Client: My target is an HAD family phosphatase from Alphaproteobacteria. The site mixes aromatic rings with acidic and basic side chains, so a binder has to cover greasy surface while accommodating charges.

Target sequence: MFSAIIFDCDGVLVNSESIHLALELDHLAALGLTYDRTEYVHRVKGRSWPDFLSILSGDHEAAFGTPLPEHFSGELSGAVWQAFESRLAAMDGAAALLDSISYPLAVASSSGHQTLRKKLEMTALLDFFDPHVVSSDHVENAKPAPDIFLHAAERLGVAPDRCLVIEDSVNGVLGARAAGMVAWGYTGDAKGEASLPARLKEAGAADVFAHHDEIRQQLGQER

Starting minibinder, 65 residues: SKEKSPSSQFDDFLFEAKDLFKKVLKKNGLGGLPKETVSSLFMKQLIKFNGDLEKLIEYFKEELQ

The two are predicted to dock like this:
Amino acid sequence: MFSAIIFDCDGVLVNSESIHLALELDHLAALGLTYDRTEYVHRVKGRSWPDFLSILSGDHEAAFGTPLPEHFSGELSGAVWQAFESRLAAMDGAAALLDSISYPLAVASSSGHQTLRKKLEMTALLDFFDPHVVSSDHVENAKPAPDIFLHAAERLGVAPDRCLVIEDSVNGVLGARAAGMVAWGYTGDAKGEASLPARLKEAGAADVFAHHDEIRQQLGQER
Amino acid sequence: SKEKSPSSQFDDFLFEAKDLFKKVLKKNGLGGLPKETVSSLFMKQLIKFNGDLEKLIEYFKEELQ
């Protein structure tokens, strides 16, 4: 059925999003700010880094009468760096899935080119995709525009209607559908977001999977 | 890319800053330091700049001129 598969990176191939979320919530809790995980993600999703910090500083001011402590951003930044060096990893089952696929593969990520390549190197996934590594630097319009997926299909030499996209975000699914591609949702890095499977289906995902082993099994049935 | 998550934007700046820092070390004859030492020194820079990665990047670029 499919002639190529295009993967998102953060939250699909590598665990960077869960590292960020855990460290953010832990550092905020240490300041006395406790958030519901789903509500937190919704408050900060899609924000620029300065707006993200402004939102949290506003929360601290509302609760305690002062902005975030001056050292918050530095302490968080150091913790993220340390966590990336010690535990940035492939999502469970990702390498086994990629190794089992005989179709051409690409990765299409909102990260900048150097960041994307480095994350794939650090997790030993780069060789599955190179040279079909597509970053935000390669296109004009971000997800949910189809640009990044169409660019990946062009590099692979495969028609869009023969491409499968594996995505964990509503915008990514919308972008894949706008490109005329089949999208499957992945929720293995959902971080307790119970509504995500339904939202991915509403956006147009043909199916949704919680683990890469399930995707591998489904691809074996699509022979 | 216009609509990045805060973590995605952070990661792009973080990796750029780290790459520039390694170049600053090399320019100053310190390109041979152990990985652990480079990481520790970079962490000190992050803390010194209170995680203002754009300012840190600007500082490293000026050091390379």

Consultant: The binder meets that surface with two helices. Every structure here, and every gain, loss or tie, is computed rather than measured.

Client: The first round is P6R, in the binder's first helix. How does it fare?

Consultant: It ranks level with the start, which remains the incumbent. Proline rests against target R47, W49 and F52. Arginine keeps the aromatic contacts and forms a salt bridge with target E24, but binder Q9 loses its hold on target S48 and the W49 backbone, possibly offsetting the gain.

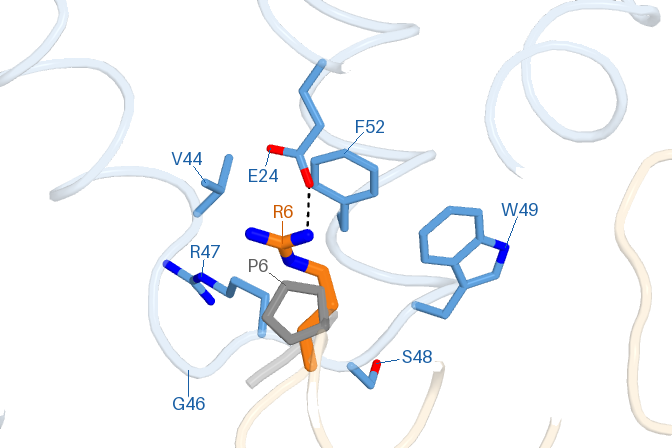
P6R near target E24, W49 and F52, with the old side chain gray, the new one orange and target residues blue. Each close-up shows one of several predicted models, with close polar atoms joined by dashes; some don't hold up in repeat predictions, and the text doesn't count them.

Client: What about L14W, further along that helix?

Consultant: It is predicted to weaken binding greatly. Leucine lies against target W81, whereas the tryptophan variant cannot be placed reliably. The larger ring may not fit, but there are no dependable contacts to confirm that.

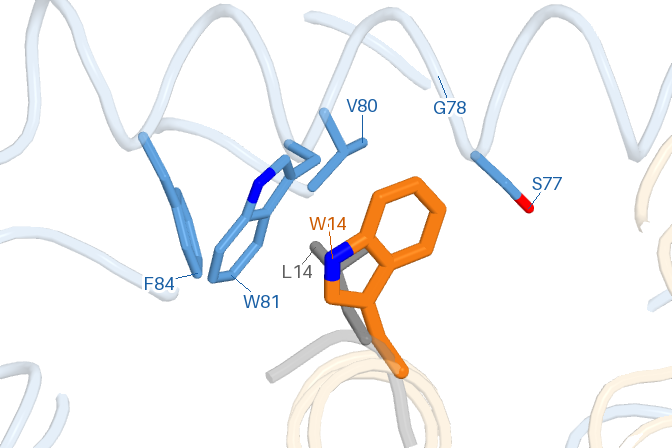
L14W beside target V80, W81 and F84.

Client: And L14F?

Consultant: That ranks lower, so leucine stays. Phenylalanine touches target F84 as well as W81, but binder S39 loses its hydrogen bond to target E85. Both replacements suggest limited room for an aromatic ring here.

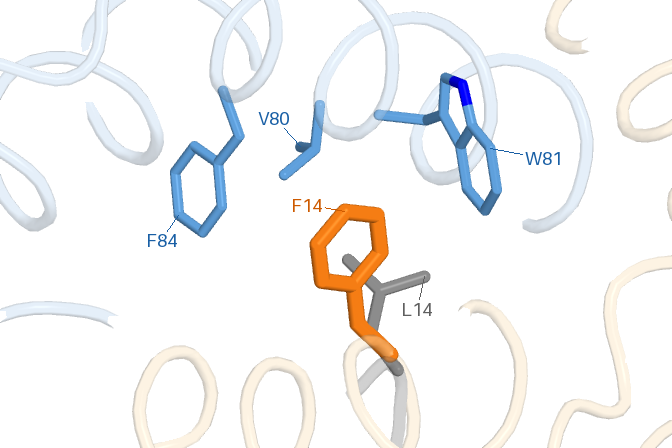
L14F with target V80, W81 and F84.

Client: What does S8T do, also in the first helix?

Consultant: It is predicted to strengthen binding, and becomes the incumbent. Serine only grazes target S110 and S111, while threonine sits against S110. Its extra methyl probably improves the fit, although binder K18 loses its salt bridge to target E85.

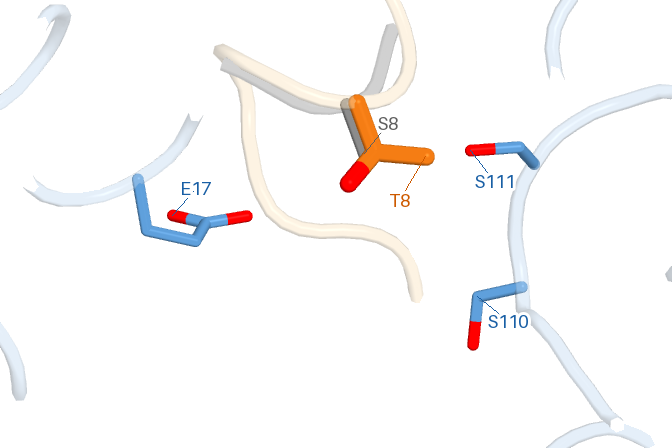
S8T near target E17, S110 and S111.

Client: With T8 in place, how about P6Y?

Consultant: The ranking hardly moves, and proline stays. Tyrosine keeps proline's contacts with target V44, W49 and F52, adding hydrogen bonds to E24 and, backbone to backbone, R47. Binder Q9 again lets go of target S48 and W49, which may cancel the benefit.

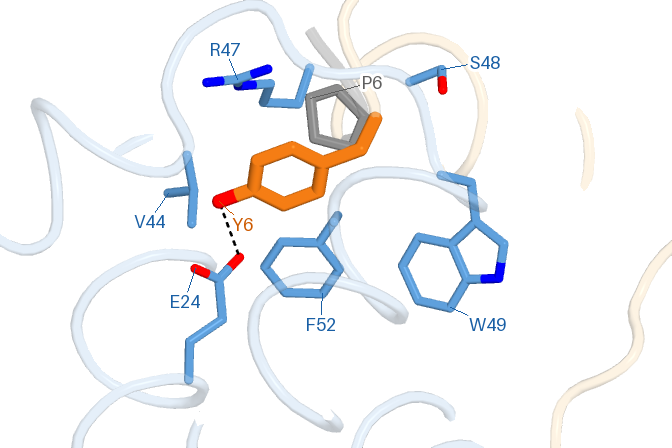
P6Y among target E24, V44, R47, W49 and F52.

Client: What happens with F10M, in the same helix?

Consultant: This variant is predicted to bind more tightly and is carried forward. Methionine keeps phenylalanine's contacts with target H20, W49, S77 and V80 and also reaches L76. A flexible chain may suit this pocket better than a rigid ring. Neighbouring contacts shift too: binder K18 regains its salt bridge, while binder S39 loses a hydrogen bond to target W81.

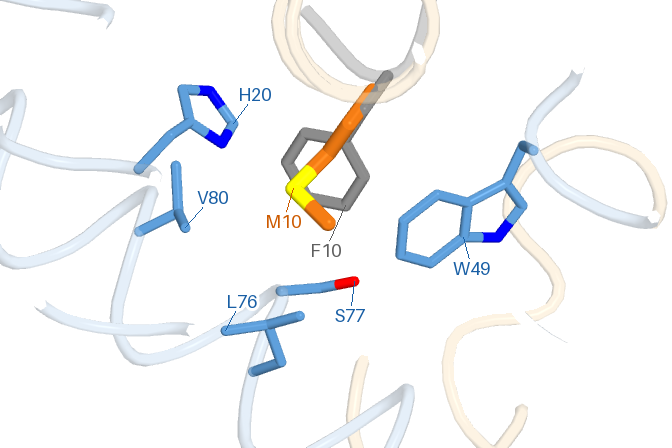
F10M among target H20, W49, L76, S77 and V80.

Client: And T8L?

Consultant: It ties with the incumbent, so threonine stays. Leucine still meets target S110 and adds target D10, but a hydrocarbon probably gains little beside a carboxylate.

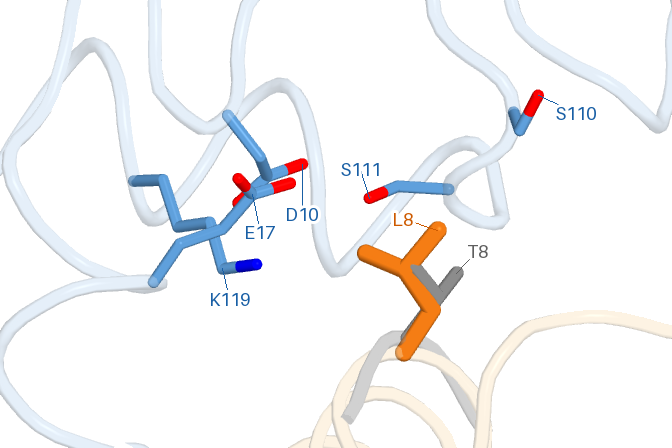
T8L near target D10, S110 and S111.

Client: What does P6R do on top of S8T+F10M?

Consultant: Here it is predicted to stabilize the complex, and it joins the incumbent. Proline touches target R47 and F52. Arginine lies along target V44, W49 and F52, pairs with E24, and hydrogen-bonds to the V44 and R47 backbones. Binder E3 and S5 also gain contacts. This time binder Q9 loses nothing, which may explain why the same change fares differently.

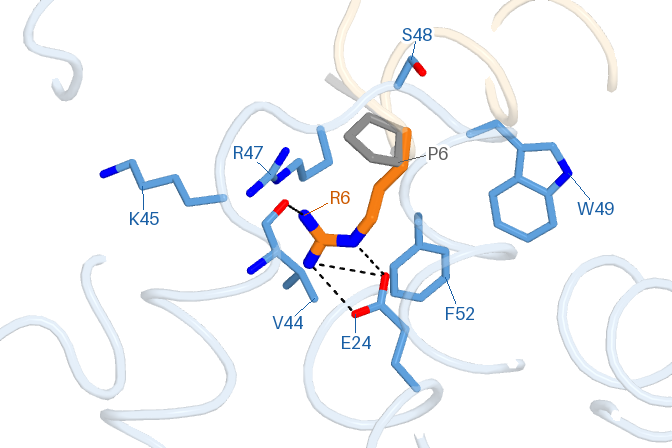
P6R with target E24, V44, R47, W49 and F52.

Client: How does L46I, in the second helix, compare?

Consultant: It ranks higher and is kept. Leucine scarcely reaches target S77 and G78, whereas isoleucine settles against G74 and G78, and binder I47 gains contact with target G74 and E75. Glycines leave a helix face exposed, and a side chain branching near its own backbone may fit there more closely.

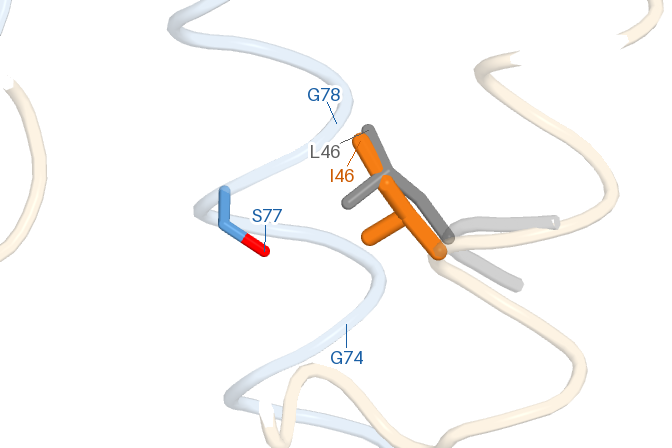
L46I facing target G74, S77 and G78.

Client: What about S1Q, at the binder's amino terminus?

Consultant: Predicted binding is essentially unchanged, so serine stays. Glutamine rests on target E140, which serine only brushes. A contact from a presumably mobile tip may be worth little.

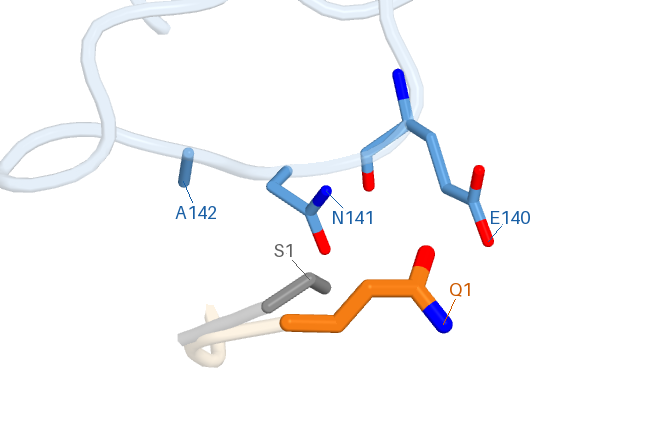
S1Q near target E140, N141 and A142.

Client: And R6Y?

Consultant: The two rank about equally, and arginine stays. Tyrosine covers the same target residues and replaces the E24 salt bridge with a hydrogen bond. Binder S7 and Q9 lose hydrogen bonds while binder K2 gains one. A positive charge at position 6 seems dispensable.

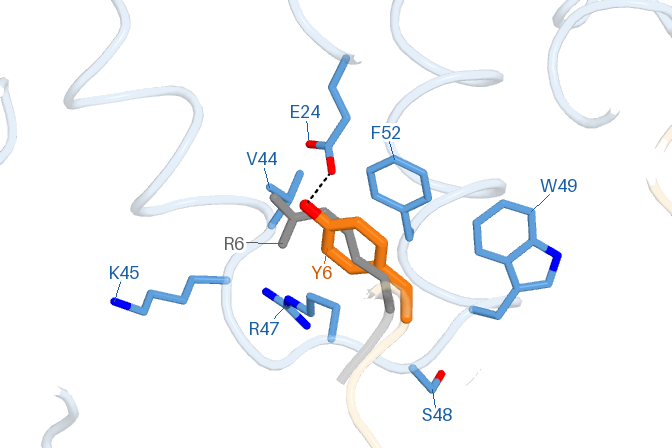
R6Y beside target E24, V44, W49 and F52.

Client: What does K2R do in the binder's opening loop?

Consultant: It makes no appreciable difference to the ranking and is not kept. Lysine skims target A142, and arginine skims A142 and P144, so neither appears to engage much.

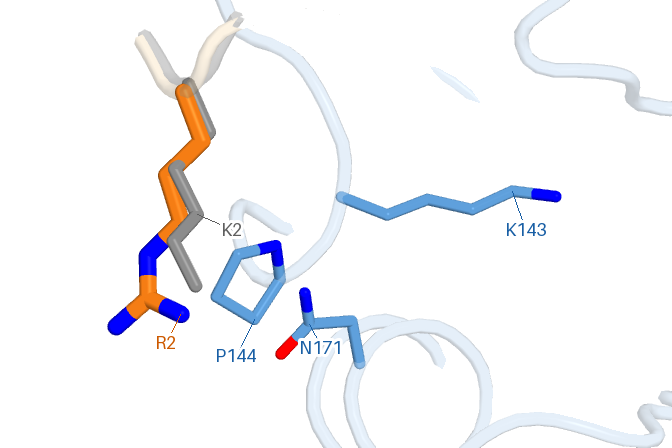
K2R near target K143, P144 and N171.

Client: How about reversing a charge with R6D?

Consultant: Predicted binding stays about the same, and the incumbent stands. Aspartate sits near the like charge of target E24, arginine's partner, but finds its own salt bridge with target K45 and retains the R47 backbone bond. This spot apparently offers a partner for either charge.

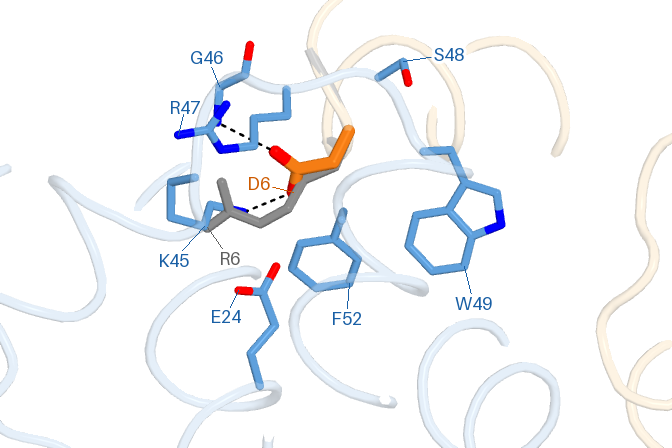
R6D among target E24, K45, G46 and R47.

Client: What about F15Q, in the first helix?

Consultant: That variant is predicted to bind far more weakly, so phenylalanine stays. The ring nestles among target W81, F84, T115, K118, K119 and M122. Glutamine reaches only target Q114, T115 and K118, probably leaving the hydrophobic part of the pocket unfilled.

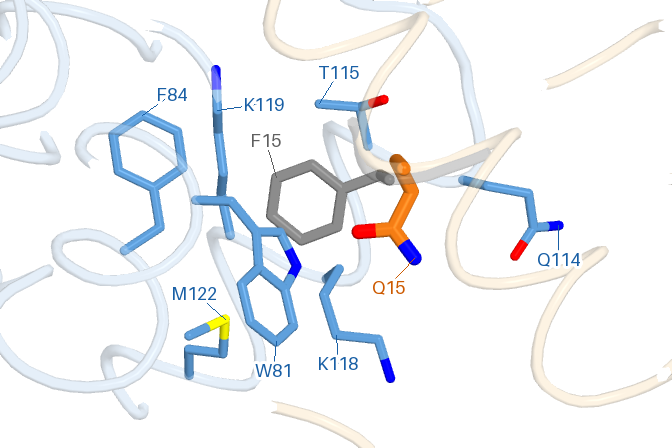
F15Q with target W81, F84, Q114, T115, K118 and M122.

Client: And S7T, in the same helix?

Consultant: It ranks alongside the incumbent, which keeps serine. Both residues hydrogen-bond to target E17 and touch H20. Threonine's additional contact with E17 brings no evident benefit.

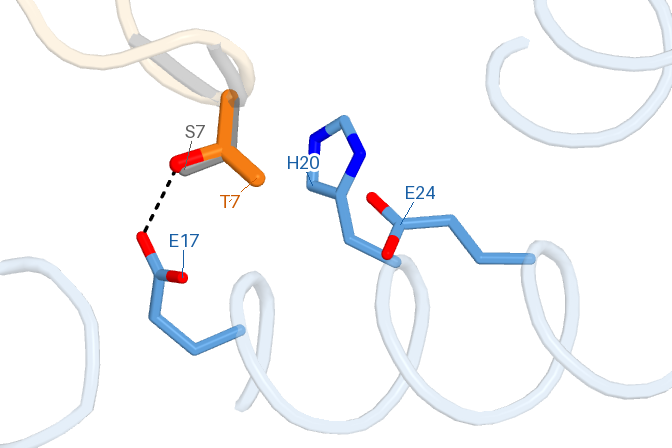
S7T near target E17, H20 and E24.

Client: Which design comes out best overall?

Consultant: The one carrying P6R+S8T+F10M+L46I, which ranks far higher than the start and has a confidently predicted interface.

Its sequence: SKEKSRSTQMDDFLFEAKDLFKKVLKKNGLGGLPKETVSSLFMKQIIKFNGDLEKLIEYFKEELQ

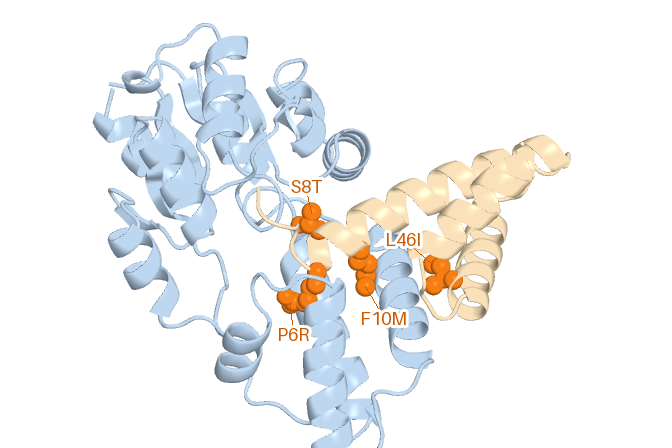
The whole final complex, with the target pale blue, the binder pale orange and side chains differing from the start as orange spheres.

Client: So what does this target want from a binder?

Consultant: The predictions favor a well-fitted hydrophobic face on the first helix: flexible methionine at binder position 10, leucine at 14 against target W81, and phenylalanine at 15 beside target F84 and M122. They also favor threonine over serine at binder position 8, with leucine comparable, and isoleucine at 46 against the target's glycines.

Polar links surround this core, including binder S7 to target E17, binder D11 to target K119 and binder K18 to target E85, though no round isolates their worth. Binder position 6 accepts arginine, tyrosine or aspartate once the other changes are present, each making a backbone bond to target R47. The changes at positions 1 and 2 matter little. What the predictions discourage is a bulky aromatic at 14, or trading the ring at 15 for a polar side chain like glutamine.